# Side-chain swaps in a minibinder against an SRPBCC domain-containing protein

The target is an SRPBCC domain-containing protein from Timonella senegalensis.

Target sequence: MSTVKYVRDGRNLTATFELDATVDQVWRLFEEPQLLEQWWGPPGWPATFSRFEFAQGGEARYHMTGPDGTESHGWWTFNHIDFPTLTFTDGFSDTEGVPDLTMPYSKCTVTMDGDSSPVRVTFESVYDSEADLDRVTEMGFEEGFSAAVSQIPRVLASGTASGA

Starting binder sequence: EEEEEEEEEEIEERAASLFIYMFAVIRAIIAEFLKANKGRPSEEAEEFRDTVIEIMRKLRKNPEGAEEYREEFEELAEKYREKARNQ

Backbone model:
């Protein structure tokens, strides 16, 4: 797996990385909540999805739980699902899963380029404003996302997804 | 060289964990101020948020300092939890 590279352009933040996997394996990391839960939260902050409707217009609700039980809650809305491209809106929620639109949210497009190793994954996030992107950057989004993605090779190697 | 890469990875993981921790605690404390102020914005909550942003900026510039910044943050958070309770 390569280091995650970030490019910022206005209110767009694009993360790019490569995985030693097939496109089908990478797709499952987003499609299957039991796999997504193993990497979406960075180390020490495992994710739990209480709602995950992987379909156009479907909703997801999750939280990440830290070592002392502190929780951070989020929501997705799946805008478009067209293998190997996925678009969803990603934001913060309260503890009951109600979207908090006073916090930054983004429309995220994930693309997967290649048939097999390496697969290039591009994660493009478009925020409502440049100021919102500034906020998530100050809150350590790049650090958190890089740490989360660093767990993907372990998830792939565990065989949890395929029954290898 | 391999040891150096492993040490850098540990530093980055601790920094990432601290960012998420600080963000989650901020949201909880700001929610307490909002509840205490009948749903209206609070100058104390804004002051807290601004101060924590400065800690986050230090962490981004120097992730090796995460332990020191965690201590700084925890003292600040305790102070503002007390302020929120004493509304």

Nothing here is measured in a lab: every structure and every outcome is a computer prediction.

## Step 1: Ile20→Val and Ile53→Phe

Problem. How does the starting binder respond to Ile20→Val in helix 1 together with Ile53→Phe in helix 2?

Solution. The modelled interaction gets far stronger, and this design becomes the baseline. Val20 rests against the target's Pro42 and Trp45, as isoleucine does. Ile53 only grazes target Glu138, whereas Phe53 lies against both Glu138 and Met139. Binder Ser17 also gains a backbone hydrogen bond to target Trp45, and binder Tyr21 reaches target Thr70. The phenylalanine ring plausibly fills a gap, but neither swap can be credited alone.

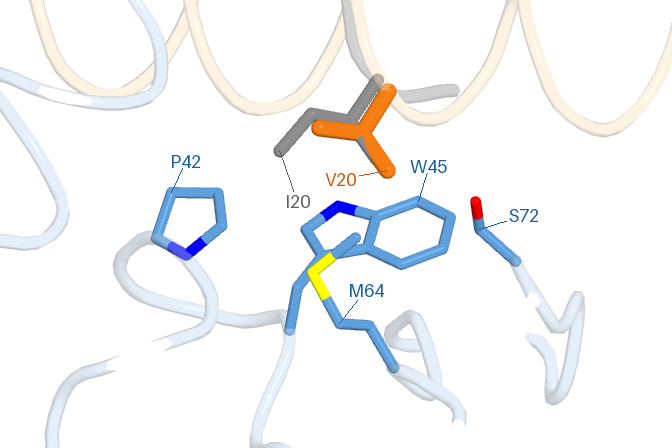
Ile20→Val beside target Pro42 and Trp45, with the old side chain gray, the new one orange and target residues blue. These views use one predicted model apiece and draw its polar contacts as dashes; the discussion ignores those that don't recur across predictions.

## Step 2: Arg27→Leu

Problem. What follows from Arg27→Leu in the binder's first helix?

Solution. The design is predicted to bind worse, so Arg27 stays. Arginine hydrogen-bonds to the backbone of target Ser93 and forms a salt bridge with target Asp100. Leucine can do neither, and its nonpolar contact with target Met103 apparently falls short of replacing them.

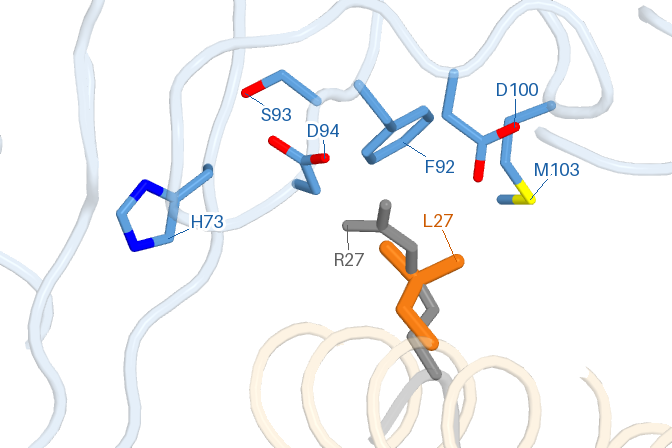
Arg27→Leu among the target's Ser93, Asp100 and Met103.

## Step 3: Tyr21→Leu and Arg60→Glu

Problem. Where does a binder rank with Tyr21→Leu in helix 1 and Arg60→Glu in helix 2?

Solution. Far lower, and both swaps are dropped. In the baseline, Tyr21 lies against target Trp45 and Thr70. Arg60 touches target Thr137 and Glu138, hydrogen-bonds to the Thr137 backbone and forms a salt bridge with Glu143. The variant cannot be placed reliably, so its contacts are unknown. Glutamate would probably be repelled by this acidic patch, though losing the tyrosine ring may also matter.

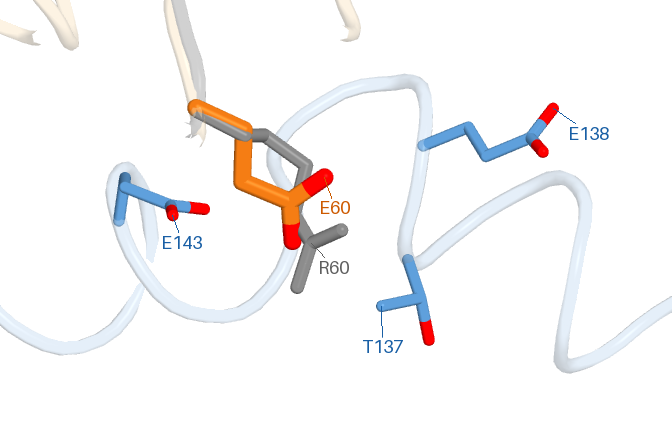
Arg60→Glu laid onto the earlier design's pose, near target Thr137, Glu138 and Glu143.

## Step 4: Ser17→Leu and Val25→Leu

Problem. Ser17→Leu and Val25→Leu put two leucines into the binder's first helix. What is the effect?

Solution. The pair is expected to reduce affinity greatly, and the baseline stands. Ser17 hydrogen-bonds to target Trp45, while Val25 just brushes target Thr70. No trustworthy arrangement emerges for the variant. Leucine lacks serine's hydroxyl and might crowd Trp45, but the two swaps cannot be separated.

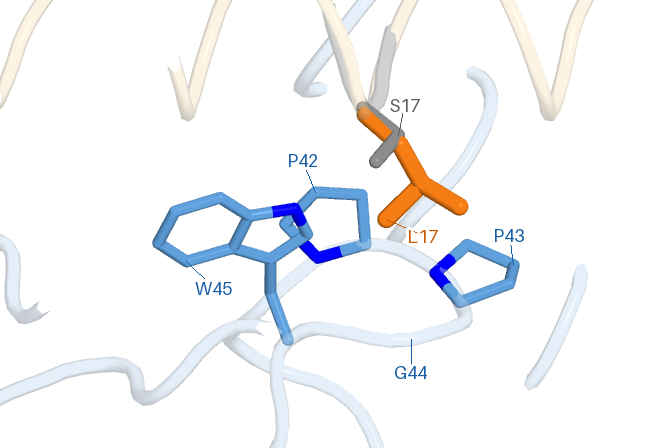
Ser17→Leu laid onto the earlier design's pose, beside target Pro43, Gly44 and Trp45.

## Step 5: Val20→Ala

Problem. How does the binder fare with Val20→Ala in helix 1?

Solution. Its modelled interaction becomes far weaker, so Val20 is kept. Valine nestles against the target's Pro42 and Trp45, and with alanine the binder's placement becomes uncertain. Since isoleucine and valine both reach these rings, the likely explanation is that a lone methyl group is too small to cover this hydrophobic patch.

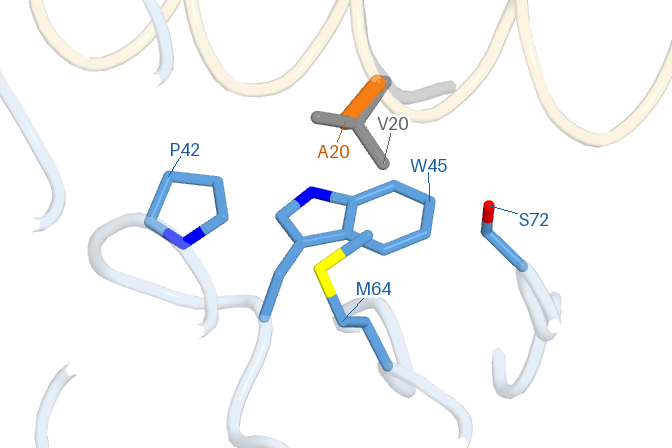
Val20→Ala with the target's Pro42, Trp45, Met64 and Ser72.

## Step 6: Phe23→Thr

Problem. Phe23→Thr replaces an aromatic ring in the binder's first helix with a short, branched side chain. What happens?

Solution. The design is predicted to bind better and becomes the new baseline. Phe23 contacts target Phe92, Met103 and Met139, and threonine retains Phe92 and Met139. Binder Arg27 now settles against target Phe92 and Met103, which suggests that removing the ring gives it room. The gain comes even though binder Arg49 ends up near the similarly charged target Arg135.

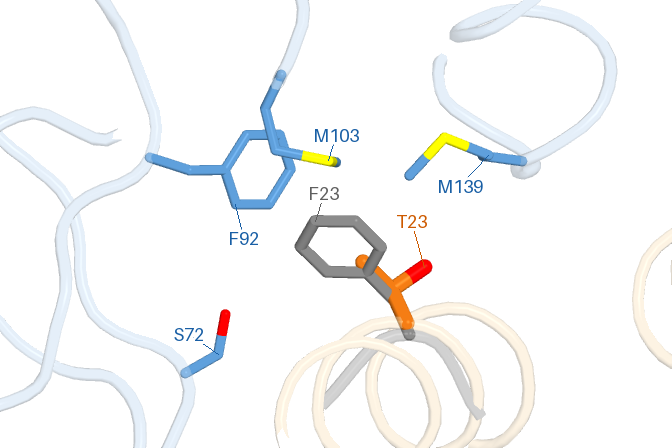
Phe23→Thr next to target Phe92, Met103 and Met139.

## Step 7: Ser17→Asp and Phe53→Met

Problem. What do Ser17→Asp in helix 1 and Phe53→Met in helix 2 do to the binder?

Solution. They send it far down the ranking, and neither is kept. Asp17 still hydrogen-bonds to target Trp45 and also presses against it. Met53 keeps target Glu138 and Met139 but loses the contact with Arg135 that Phe53 makes in this baseline. The cost could come from losing the broad ring, from partly burying a charge beside Trp45, or from both.

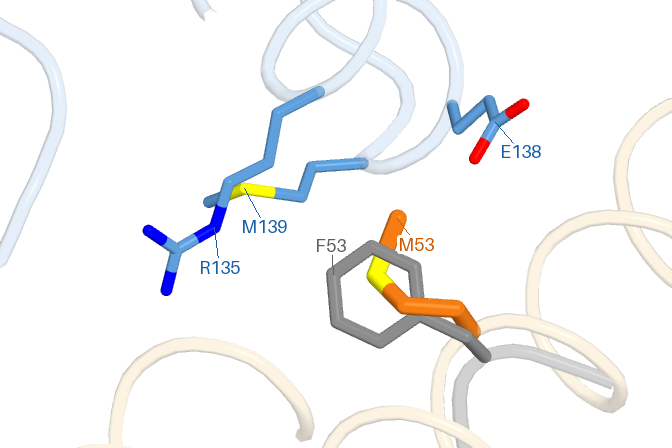
Phe53→Met alongside the target's Arg135, Glu138 and Met139.

## Step 8: Ser17→Gly

Problem. What comes of Ser17→Gly alone, in the binder's first helix?

Solution. Predicted binding is about the same, and the baseline keeps serine. Ser17's hydrogen bond to target Trp45 gives way to one made through the glycine backbone. The hydroxyl therefore seems dispensable, which hints that any trouble with leucine or aspartate here comes from added bulk or charge.

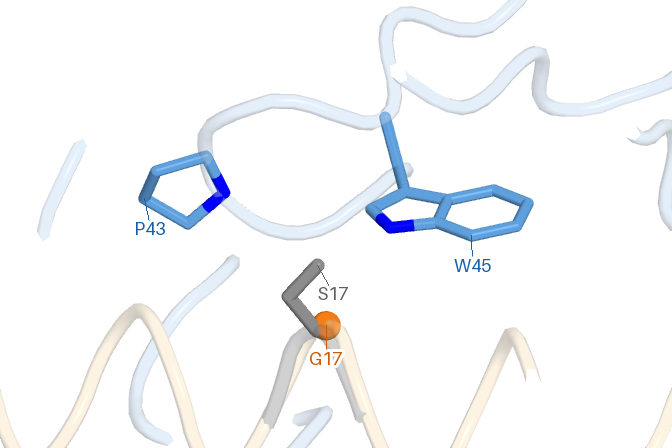
Ser17→Gly near target Pro43 and Trp45.

## Step 9: Ala24→Gly

Problem. Ala24→Gly removes a methyl group from the binder's first helix. How does the design compare?

Solution. It is predicted to bind far worse, so Ala24 remains. Alanine sits snugly on target Ser72, whereas glycine only skims Ser72 and Trp45. The binder shifts, and its Glu13, Ser17 and Tyr21 lose their respective interactions with target Pro43, Trp45 and Thr70. New hydrogen bonds from binder Thr23, Arg27 and Arg81 do not compensate. The methyl may help seat the helix, which flexible glycine may also destabilize.

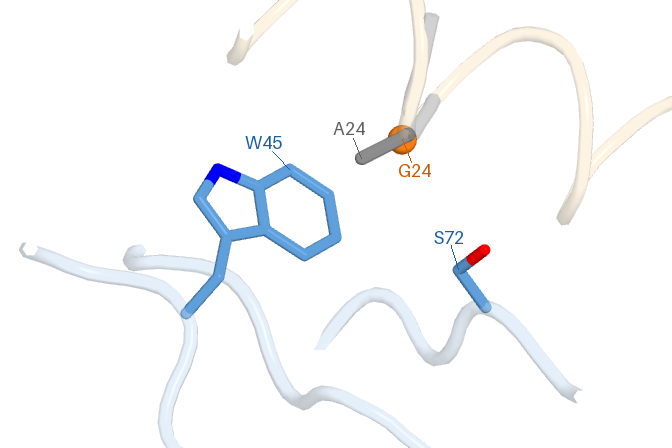
Ala24→Gly by target Trp45 and Ser72, with the old binder laid onto the new pose.

## Step 10: Tyr21→Lys and Ile30→Arg

Problem. Tyr21→Lys and Ile30→Arg add two positive charges to the binder's first helix. What is the result?

Solution. The ranking hardly moves, and the baseline is unchanged. Lys21 keeps tyrosine's contact with target Trp45 and exchanges the one with Thr70 for a salt bridge to Asp68, possibly an even trade. Ile30 has no consistent partner, and Arg30 only just reaches target Thr102.

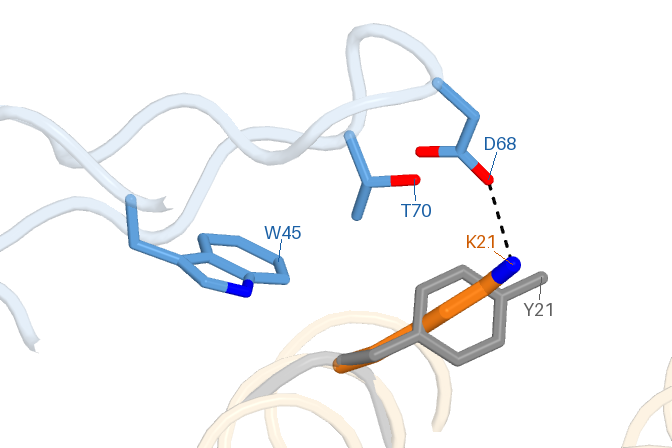
Tyr21→Lys with the target's Trp45, Asp68 and Thr70.

## Step 11: Ile30→Arg

Problem. What does the binder swap Ile30→Arg do by itself?

Solution. Expected affinity stays roughly level, and the swap is not adopted. Arginine again brushes target Thr102, where isoleucine makes no lasting contact, so position 30 appears peripheral. This also suggests that step 10 does not hide two large, opposing effects.

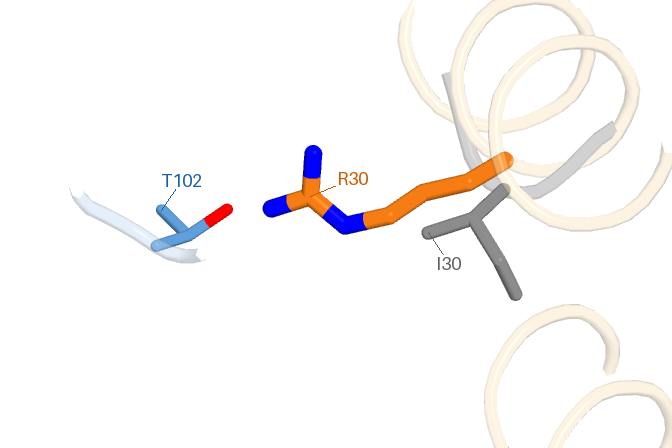
Ile30→Arg beside target Thr102.

## Step 12: Tyr21→Lys and Ala24→Gly

Problem. How do Tyr21→Lys and Ala24→Gly, about a helical turn apart in the binder, act together?

Solution. The modelled interaction weakens, and the pair is set aside. Lys21 again leans on target Trp45 and pairs with Asp68 in place of touching Thr70. Gly24 has only glancing contact with target Glu71 and Ser72, where alanine fits against Ser72. Given steps 9 and 10, glycine is the likelier cause.

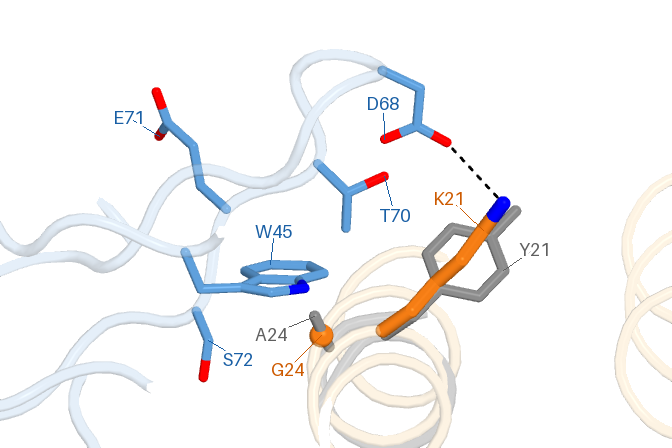
Tyr21→Lys and Ala24→Gly near target Trp45, Asp68, Glu71 and Ser72.

## Step 13: Glu13→Gln

Problem. Glu13→Gln removes a negative charge from the binder's first helix. Where does this design rank?

Solution. About level with the baseline, which retains Glu13. Both side chains rest on target Pro43. They are similar in shape and proline has no charge to pair with, so this contact probably depends little on charge.

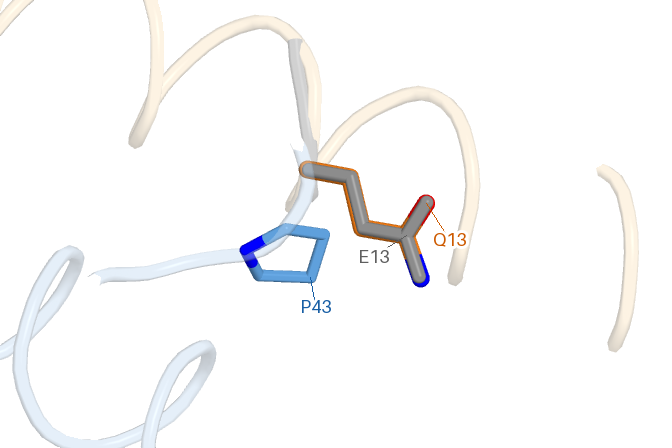
Glu13→Gln next to the target's Pro43.

## Step 14: Tyr21→Lys and Arg49→Val

Problem. What happens when the binder combines Tyr21→Lys in helix 1 with Arg49→Val in helix 2?

Solution. It is predicted to bind about as well as before, and neither swap carries forward. Lys21 repeats its contact with target Trp45 and its salt bridge to Asp68. Val49 removes the positive charge near target Arg135 but finds no stable contact of its own. That apparent repulsion seems to cost little, perhaps because water screens it.

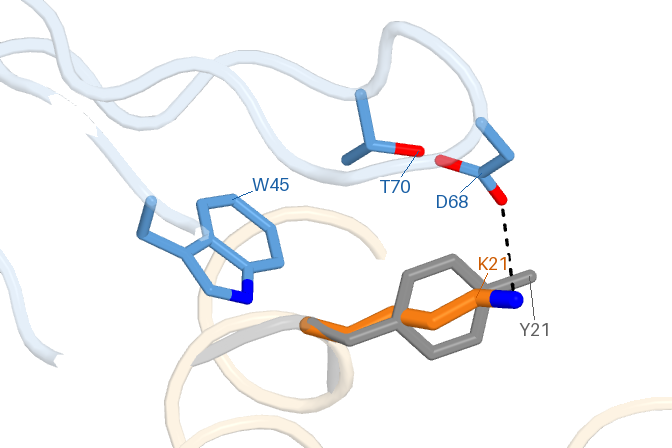
Tyr21→Lys among target Trp45, Asp68 and Thr70.

## Step 15: Ser17→Val and Ala24→Ser

Problem. What is the effect of Ser17→Val with Ala24→Ser, both in the binder's first helix?

Solution. These swaps are expected to reduce affinity, so the baseline holds. Val17 hydrogen-bonds through the backbone to target Trp45, serine's partner, and lies against both Trp45 and Pro67. Ser24 trades alanine's close fit on target Ser72 for faint contacts with Trp45, Thr70, Glu71 and Ser72. A polar group may sit poorly at 24, or branching may be awkward at 17, and this step cannot tell which.

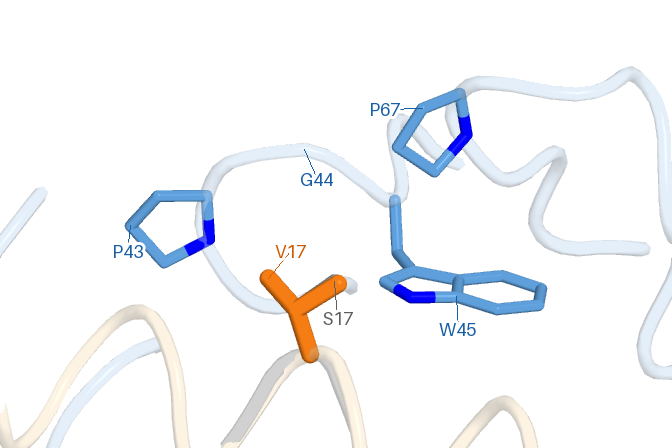
Ser17→Val with the target's Pro43, Trp45 and Pro67.

## Step 16: Ala16→Met

Problem. Ala16→Met lengthens a side chain in the binder's first helix. How does it fare?

Solution. The design ranks lower, and Ala16 is retained. Alanine lightly touches target Pro42, Glu143, Gly144 and Ala147, while methionine makes fuller contact with Pro42, Pro43, Glu143 and Ala147. However, binder Glu13 loses target Pro43, and binder Val20 loses target Pro42. Methionine seems to win its contacts by displacing its neighbours.

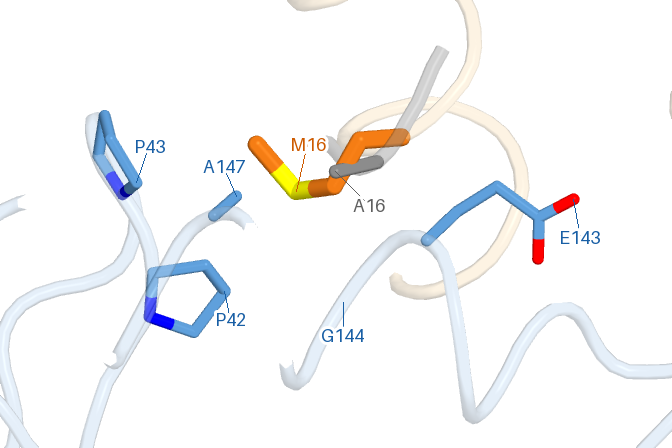
Ala16→Met amid target Pro42, Pro43, Glu143 and Ala147.

## Step 17: Ser17→Gly and Tyr21→Lys

Problem. What results from pairing Ser17→Gly with Tyr21→Lys in the binder's first helix?

Solution. The modelled interaction is essentially unchanged, and the baseline stays. Gly17 only grazes target Trp45, without serine's hydrogen bond. Lys21 keeps tyrosine's contact with Trp45 and bridges to target Asp68. A hydrogen bond from position 17 thus appears unnecessary, at least alongside lysine.

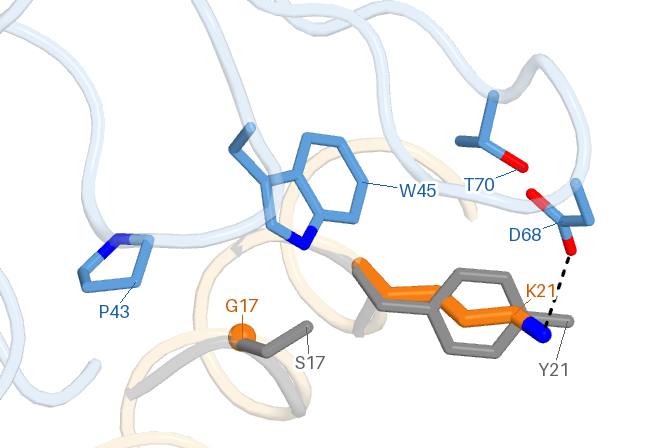
Ser17→Gly and Tyr21→Lys near target Pro43, Trp45, Asp68 and Thr70.

## The resulting design

The best design is that of step 6, carrying Ile20→Val, Phe23→Thr and Ile53→Phe. It ranks far higher than the start, and its interface is predicted with confidence.

Final binder sequence: EEEEEEEEEEIEERAASLFVYMTAVIRAIIAEFLKANKGRPSEEAEEFRDTVFEIMRKLRKNPEGAEEYREEFEELAEKYREKARNQ

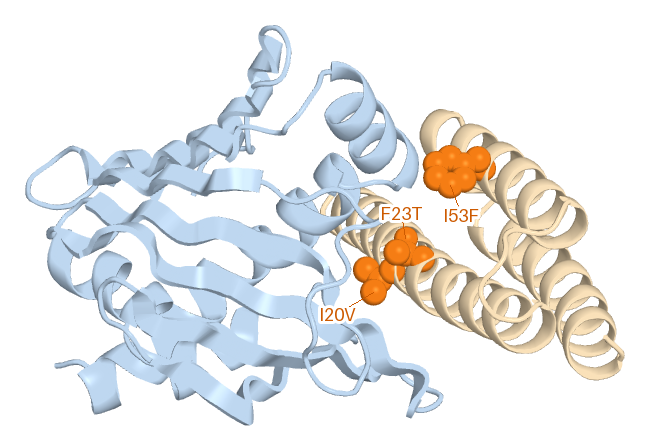
The whole final complex, with the target pale blue, the binder pale orange and the side chains from Ile20→Val, Phe23→Thr and Ile53→Phe as orange spheres.

## What this target wants from a binder

On binder helix 1, the predictions favor closely matched sizes: a branched hydrophobic residue at 20 against target Pro42 and Trp45, alanine at 24 against target Ser72, and alanine over methionine at 16. They prefer threonine to phenylalanine at 23, beside an Arg27 that reaches target Ser93 and Asp100. Binder Phe19 covers target Met139, Gly140 and Glu143, though it is never varied.

On helix 2, the favored design sets Phe53 and Met56 against target Met139, with Arg57 and Arg60 pairing with target Glu138 and Glu143. Support for the ring at 53 and the positive charge at 60 comes only from paired swaps, and positions 56 and 57 are untested.

The predictions tolerate binder Gln13, Gly17, Lys21, Arg30 and Val49 in the combinations tried. They disfavor Met16, Ala20, Gly24 and Leu27. With less certainty, they also argue against residues larger than serine at 17 and a negative charge at 60, facing the target's glutamates.